# Editing a nanobody against ribosomal protein uL18

The target was the bacterial large ribosomal subunit protein uL18: MKNKKLLKKELRKKRIRSKIQGSDKKPRLSVYRSSKHIYAQVINDSKSETLVSVNDREVKDEKKRSKMEIALESGKIIAQKAIKQKIHEVVFDRNGNKYHGRVKALAEGAREGGLKF

The starting nanobody, numbered sequentially along its chain, was: QVQLQESGGGLVQAGGSLRLSCATSTHLSSIQQMAWFRQAPGKEREFVAVLFILIGDTDYANSVKNRFTISRDNAKNTVYLQMNSLKPEDTAVYYCAAAKTSSGDYSPDEFDNWGQGTQVTVSS

Backbone model:
Amino acid sequence: MKNKKLLKKELRKKRIRSKIQGSDKKPRLSVYRSSKHIYAQVINDSKSETLVSVNDREVKDEKKRSKMEIALESGKIIAQKAIKQKIHEVVFDRNGNKYHGRVKALAEGAREGGLKF
Amino acid sequence: QVQLQESGGGLVQAGGSLRLSCATSTHLSSIQQMAWFRQAPGKEREFVAVLFILIGDTDYANSVKNRFTISRDNAKNTVYLQMNSLKPEDTAVYYCAAAKTSSGDYSPDEFDNWGQGTQVTVSS
């Protein structure tokens, strides 16, 4: 038992010390970045429910765009989706990434789109 | 600054249809929301329809749902209001408006740029 009981306690501690959490009133805007792609979700952590999301493939490819421009546009898109659902304020979660580059561009796009954080 | 020019207004009999156009001076992709408002004599401007440009979603005032459709043509930088089953109560000056920031509050104060309006008159 000792190892199993200790593991449960450690998992519980990790959950308590977990990342920024959102709520019904102020959902969490969570950003995931890979070398080639950027994704974002607006999450109600109280219900474990994704309210809206954006994939960078949703950015229409009418002309060549840099990864930074795609991130900016992705931010504007998820902001519009959120605001259509009457979500105006969020808590930003960069998932350990620096607030820089594409993560920053997505956040700036979301602010331009009308989200407050 | 975005410039907006409405056209397509006129006189129509009740039950008829009109399509309004709003040409913009810039690509629609630089605009977050386009909307139509209307103002009857002696009344304040009231919301009619909105288009969320990037996601393509729309919303409508209850009084025009299922009769009016907002749409766009990106190649022409133009937004439309198709008005069907028109009623005398739809008589108003119709304005298009643009916002650079999205809002779920469709009040006139949330829109940055306005056209000069086009008169729609629906006779009984």

However plausible they look, all the structures and binding effects here were computed, not measured.

## 1. p.Lys100Ser and p.Gly104Ser

The binder with p.Lys100Ser and p.Gly104Ser, both in CDR3, was predicted to outbind the starting design, and it became the baseline.

The starting nanobody had no reliable placement on the target. Now its Ser104 rested against the target's Ile83 and Lys86, hydrogen bonding to Lys86 through its backbone and also to His88. Ser100 only grazed the target's Glu112. Serine offers a hydroxyl and is less flexible than glycine, while dropping a lysine may ease repulsion from this lysine-rich target. Either edit could have driven the gain.

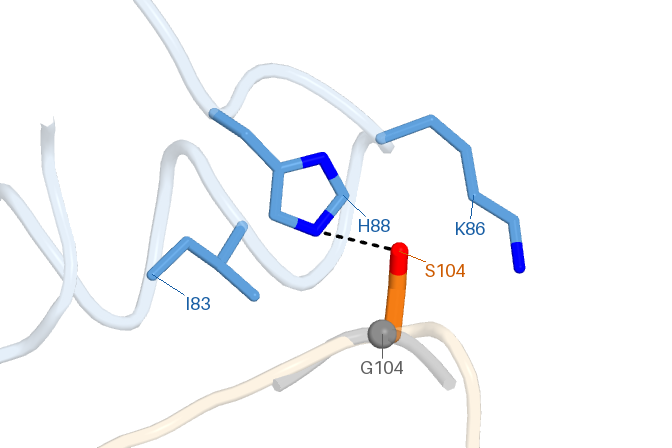
The p.Gly104Ser edit beside Ile83, Lys86 and His88, with old side chains in gray, new ones in orange and target residues in blue. Each close-up shows one of several predicted models, with close polar atoms joined by dashes; the text goes by what most predictions agree on, which may be fewer bonds.

## 2. p.Phe52Asp and p.Leu54Tyr

Engineered into the baseline's CDR2, p.Phe52Asp and p.Leu54Tyr sharply loosened predicted binding.

Phe52 had lain against the target's Gln80 and Lys84. Leu54 had nestled among Glu73, Lys76, Ile77 and Gln80 on the same helix, its backbone hydrogen bonded to Gln80. The candidate had no convincing pose. Aspartate may have offered too little nonpolar surface, or tyrosine may have been too bulky for leucine's place.

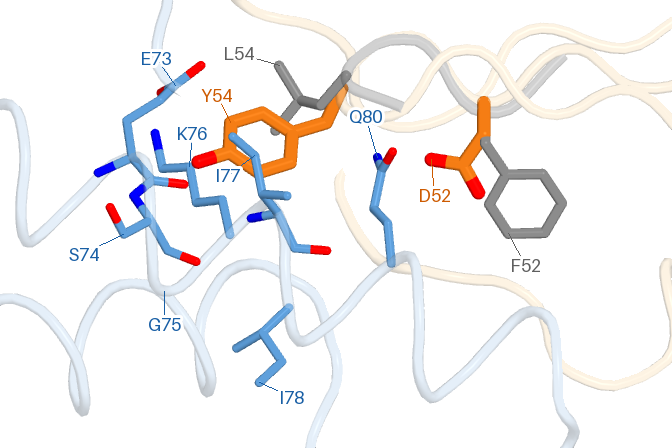
The p.Leu54Tyr and p.Phe52Asp edits laid onto the baseline pose, near the target's Glu73, Lys76, Ile77 and Gln80.

## 3. p.Ser104Arg

Applied to the baseline, p.Ser104Arg yielded a much looser binder in the prediction.

The serine had fitted against the target's Ile83, Lys86 and His88, and with arginine the nanobody no longer settled in a clear position. A long, positive side chain probably suited neither the space nor the neighboring lysine.

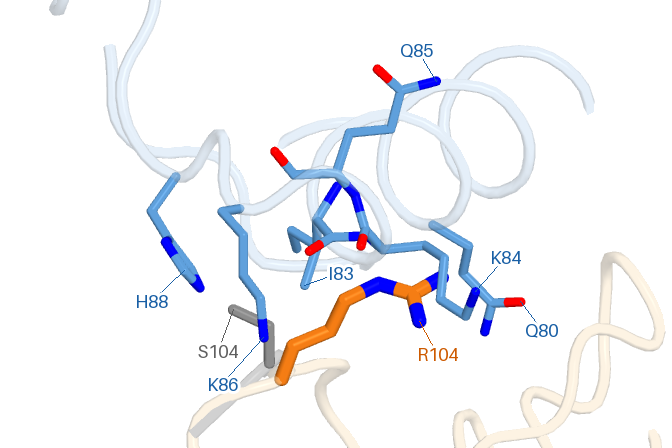
The p.Ser104Arg edit laid onto the baseline pose, with the target's Ile83, Lys84, Lys86 and His88.

## 4. p.Phe52Ser

The binder with p.Phe52Ser was predicted to underperform the baseline by a wide margin.

Without the ring that had covered the target's Gln80 and Lys84, no dependable pose emerged. This lone edit showed that position 52 mattered in its own right. Glutamine and lysine have polar tips, but their carbon stems offer a packing surface that serine was probably too small to use.

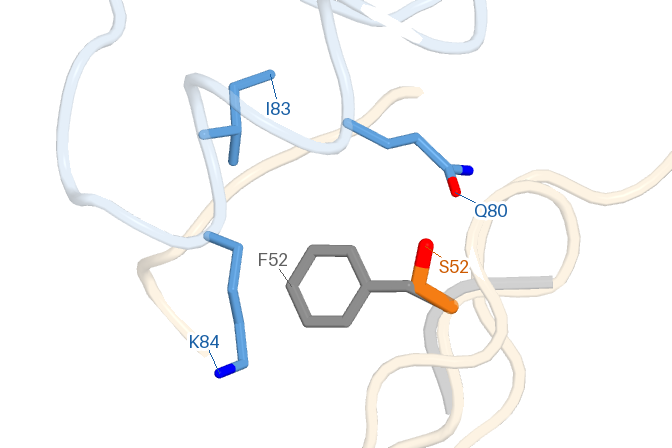
The p.Phe52Ser edit laid onto the baseline pose, facing the target's Gln80, Ile83 and Lys84.

## 5. p.Asp57Gly and p.Tyr106Ser

Introduced together, p.Asp57Gly in CDR2 and p.Tyr106Ser in CDR3 greatly weakened modelled binding.

Asp57 had leaned on the target's Lys84, which Tyr106 just brushed. With both shortened, the nanobody's placement became uncertain. Losing a negative charge beside the lysine may have hurt, as may losing the tyrosine's support for its own loop.

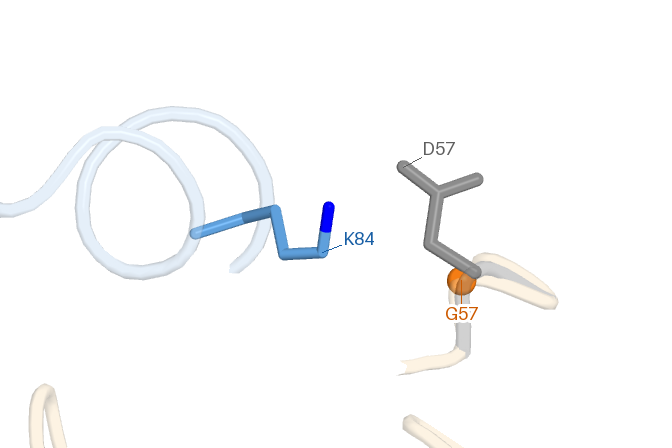
The p.Asp57Gly edit laid onto the baseline pose, next to the target's Lys84.

## 6. p.Asp57Gln and p.Asp59Trp

The CDR2 pair p.Asp57Gln and p.Asp59Trp yielded a binder expected to be far looser than the baseline.

Both aspartates had touched the target's Lys84, Asp59 only faintly, and the candidate lacked a credible pose. As in candidate 5, acidity near that lysine had been removed, which suggested a role for charge, although the tryptophan's bulk was another possible cause.

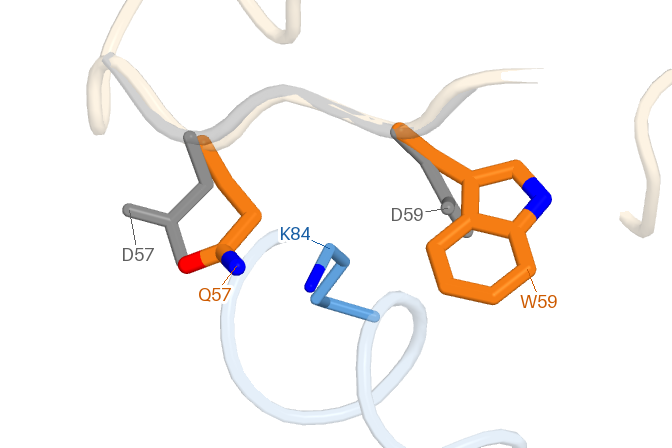
The p.Asp59Trp and p.Asp57Gln edits laid onto the baseline pose, near the target's Lys84.

## 7. p.Thr101Asn

The binder with p.Thr101Asn in CDR3 fell far short of the baseline in predicted binding.

Thr101 had hydrogen bonded to the backbone of the target's Glu112 and Gly114, where a helix gives way to a loop. Asparagine can form such bonds too, yet the candidate could not be placed with confidence. Its particular shape may have fitted poorly, but the contacts did not settle the cause.

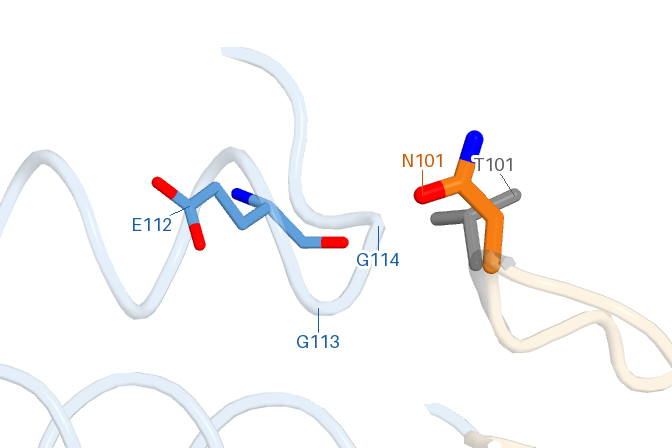
The p.Thr101Asn edit with the target's Glu112, Gly113 and Gly114.

## 8. p.Ile55Arg

Engineered into CDR2, p.Ile55Arg severely loosened predicted binding.

Ile55 had pressed against the target's Gln80 and Lys81, with a backbone hydrogen bond to Gln80. The arginine version found no reliable pose. It likely gave up a snug nonpolar fit while bringing positive charge toward the target's Lys81 and Lys84.

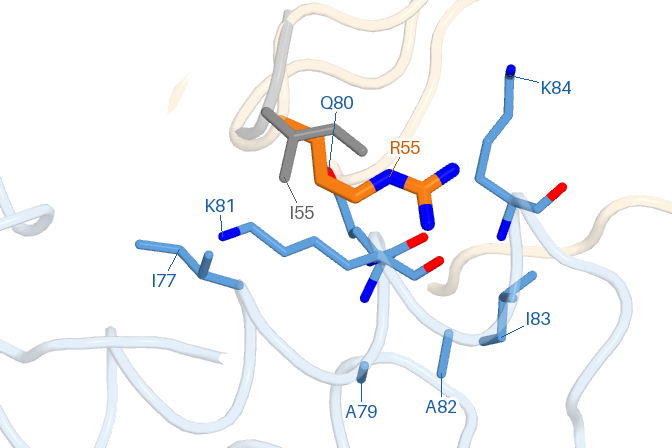
The p.Ile55Arg edit laid onto the baseline pose, among the target's Ile77, Gln80, Lys81 and Lys84.

## 9. p.Phe52Val and p.Ser104Ala

Applied together, p.Phe52Val and p.Ser104Ala yielded a much weaker predicted binder.

Valine shortened the side chain that had reached the target's Gln80 and Lys84, while alanine removed the hydroxyl beside His88. No convincing pose remained. Reduced packing, a lost hydrogen bond or both could have been responsible.

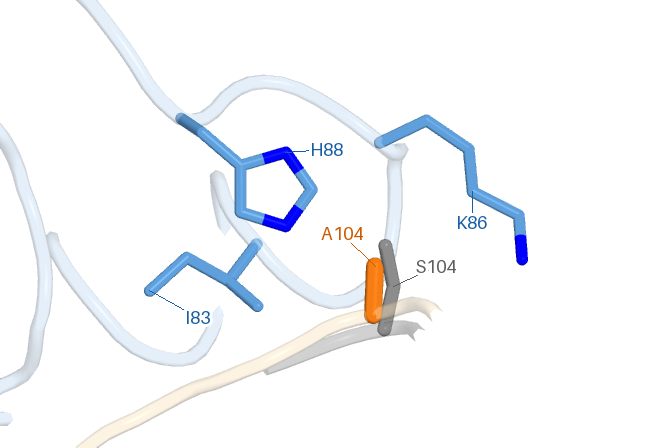
The p.Ser104Ala edit laid onto the baseline pose, beside the target's Ile83, Lys86 and His88.

## 10. p.Phe52Met and p.Ser102Gly

The binder with p.Phe52Met and p.Ser102Gly was computed to underperform the baseline badly.

In CDR3, Ser102 had hydrogen bonded to the target's Gln80, rested on Ile83 and made a backbone-to-backbone hydrogen bond with Gly113. The candidate's position on the target was unresolved. Glycine left no side chain to meet Ile83 and may have slackened the loop, while flexible methionine may have been a poor substitute for the flat ring at 52.

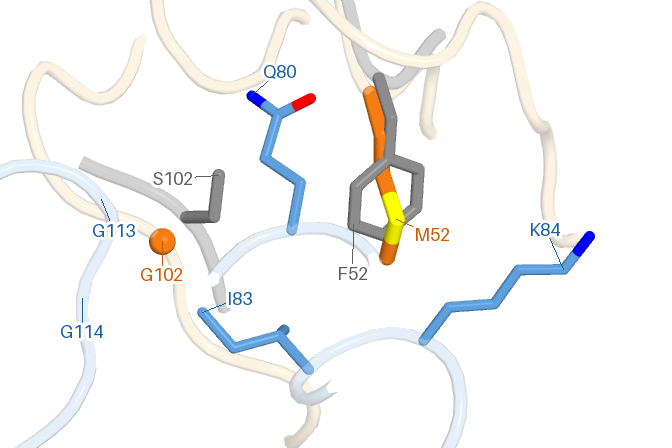
The p.Ser102Gly and p.Phe52Met edits with the target's Gln80, Ile83, Lys84 and Gly113.

## 11. p.Asp59Gln and p.Ser102Trp

Built into the baseline, p.Asp59Gln and p.Ser102Trp loosened modelled binding drastically.

Asp59 had only skimmed the target's Lys84, whereas Ser102 had been tucked among Gln80, Ile83 and Gly113. The candidate had no trustworthy pose. Crowding by tryptophan seemed the likelier cause, though the lost charge could not be ruled out.

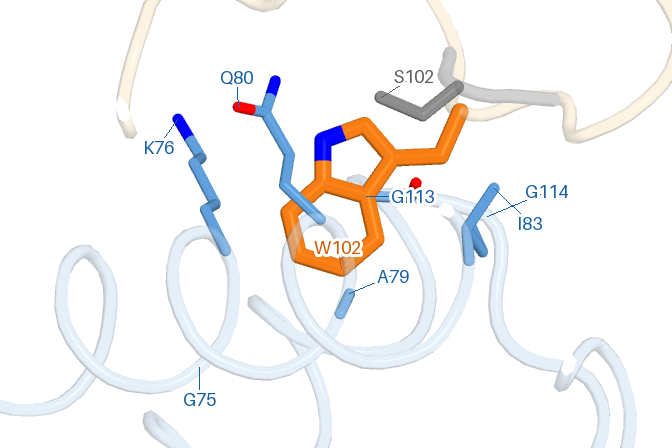
The p.Ser102Trp edit laid onto the baseline pose, among the target's Lys76, Ala79, Gln80, Ile83 and Gly113.

## 12. p.Ile53Asn and p.Tyr106His

The combination of p.Ile53Asn in CDR2 and p.Tyr106His in CDR3 yielded a far looser binder in the prediction.

Ile53 had made only glancing contact with the target's Gln80, as had Tyr106 with Lys84. Such light contacts did not explain why a clear pose disappeared. One or both residues may have helped to shape the nanobody's loops.

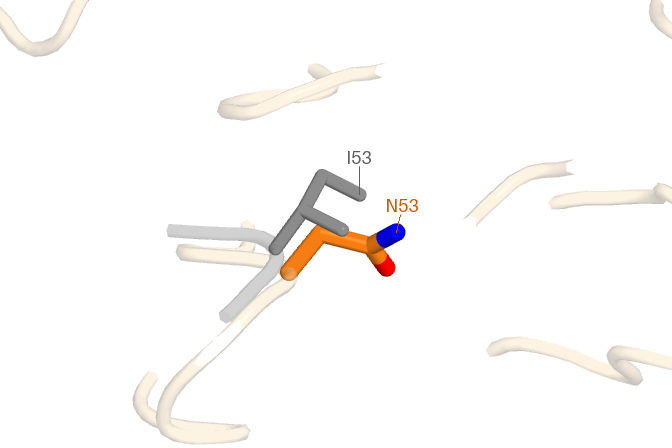
The p.Ile53Asn edit, with no target residue close enough to be drawn.

## 13. p.Phe52Tyr and p.Thr101Arg

The binder with p.Phe52Tyr and p.Thr101Arg was predicted to outbind the baseline, and it took over that role.

Tyr52 kept an aromatic ring against the target's Gln80 and Lys84, unlike the earlier replacements there. Arg101 lay against Gly114, giving up threonine's hydrogen bonds to the target backbone, so losing those bonds could not by itself explain the asparagine result. Arginine's long stem may have supplied packing that asparagine could not. Elsewhere, the binder's Ser104 gained a hydrogen bond to the backbone of the target's Ile83. Neither edit could be credited alone.

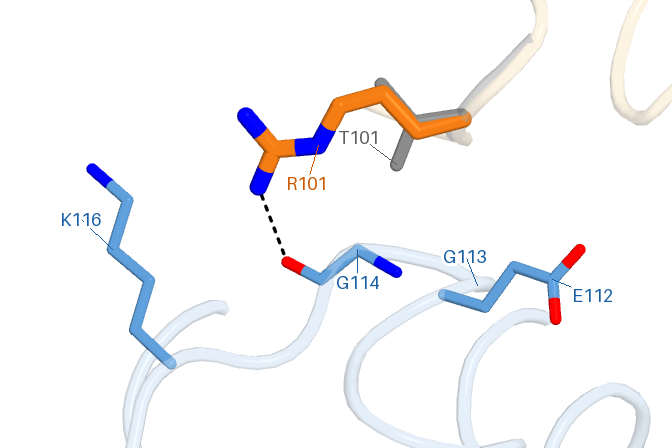
The p.Thr101Arg edit with the target's Glu112, Gly113, Gly114 and Lys116.

## 14. p.Ser102Ala

Engineered into the new baseline, p.Ser102Ala tightened predicted binding and was carried forward.

Alanine gave up serine's hydrogen bond to the target's Gln80 but kept the contact with Ile83 and the backbone bond to Gly113. The hydroxyl was evidently dispensable, and a methyl group probably made a better neighbor for isoleucine. This also fitted the glycine and tryptophan candidates, which offered either no side chain or a very large one.

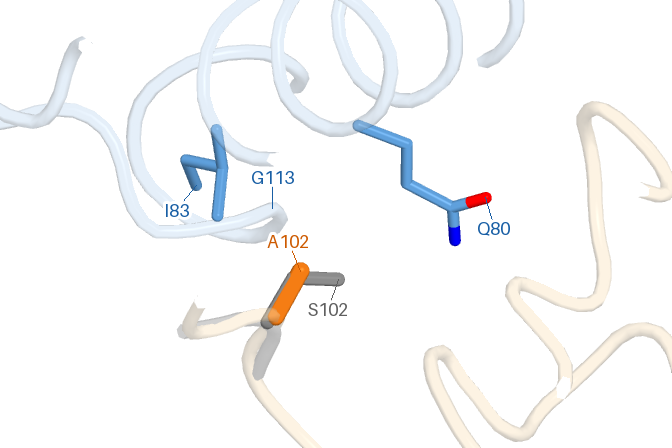
The p.Ser102Ala edit beside the target's Gln80, Ile83 and Gly113.

## 15. p.Ile55Val

Applied to that baseline, p.Ile55Val yielded a binder predicted to be much looser.

Val55 retained the packing and backbone hydrogen bond with the target's Gln80 but no longer reached Lys81. The binder's neighboring Leu54 also lost touch with the target's Glu73. Isoleucine's extra carbon apparently helped seat CDR2 along the helix.

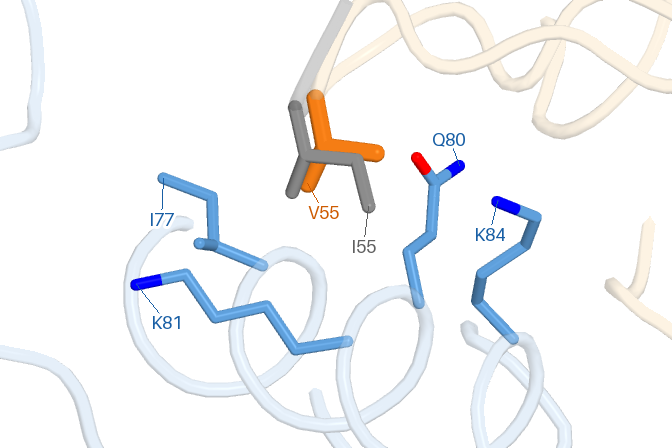
The p.Ile55Val edit with the target's Ile77, Gln80, Lys81 and Lys84.

## The resulting design

Candidate 14 was the best overall, carrying p.Phe52Tyr, p.Lys100Ser, p.Thr101Arg, p.Ser102Ala and p.Gly104Ser. It was predicted to bind far better than the starting design, although confidence in its interface was only moderate.

Its sequence was: QVQLQESGGGLVQAGGSLRLSCATSTHLSSIQQMAWFRQAPGKEREFVAVLYILIGDTDYANSVKNRFTISRDNAKNTVYLQMNSLKPEDTAVYYCAAASRASSDYSPDEFDNWGQGTQVTVSS

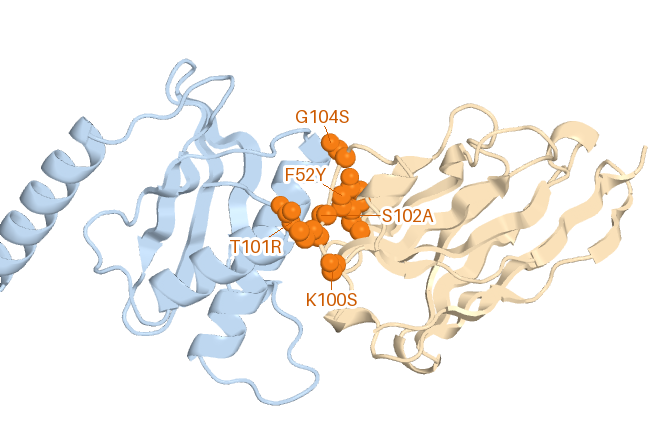
The whole final complex, with the target in pale blue, the binder in pale orange and side chains that differ from the start as orange spheres.

## What uL18 wants from a binder

The predictions favored covering the target helix from Glu73 to Lys84 with closely fitting, largely nonpolar CDR2 side chains: an aromatic ring at binder position 52, leucine at 54 and isoleucine at 55. The target's Gln80 was the hub, contacting those residues and hydrogen bonding with the backbones of Leu54 and Ile55, as well as with Gln32 in CDR1.

In CDR3, they favored small residues against the target's Ile83: alanine at 102, with its backbone bonded to Gly113, and serine at 104, bonded to His88. Arginine suited position 101, at least alongside Tyr52, and in the final model it both lay against the target's Gly114 and hydrogen bonded to its backbone.

The predictions argued against losing the ring at 52, shortening Ile55, or placing arginine at 55 or 104, near target lysines, or asparagine at 101. On weaker evidence from paired edits, they also discouraged glycine or tryptophan at 102 and favored leaving the binder's Ile53, Asp57, Asp59 and Tyr106 unchanged.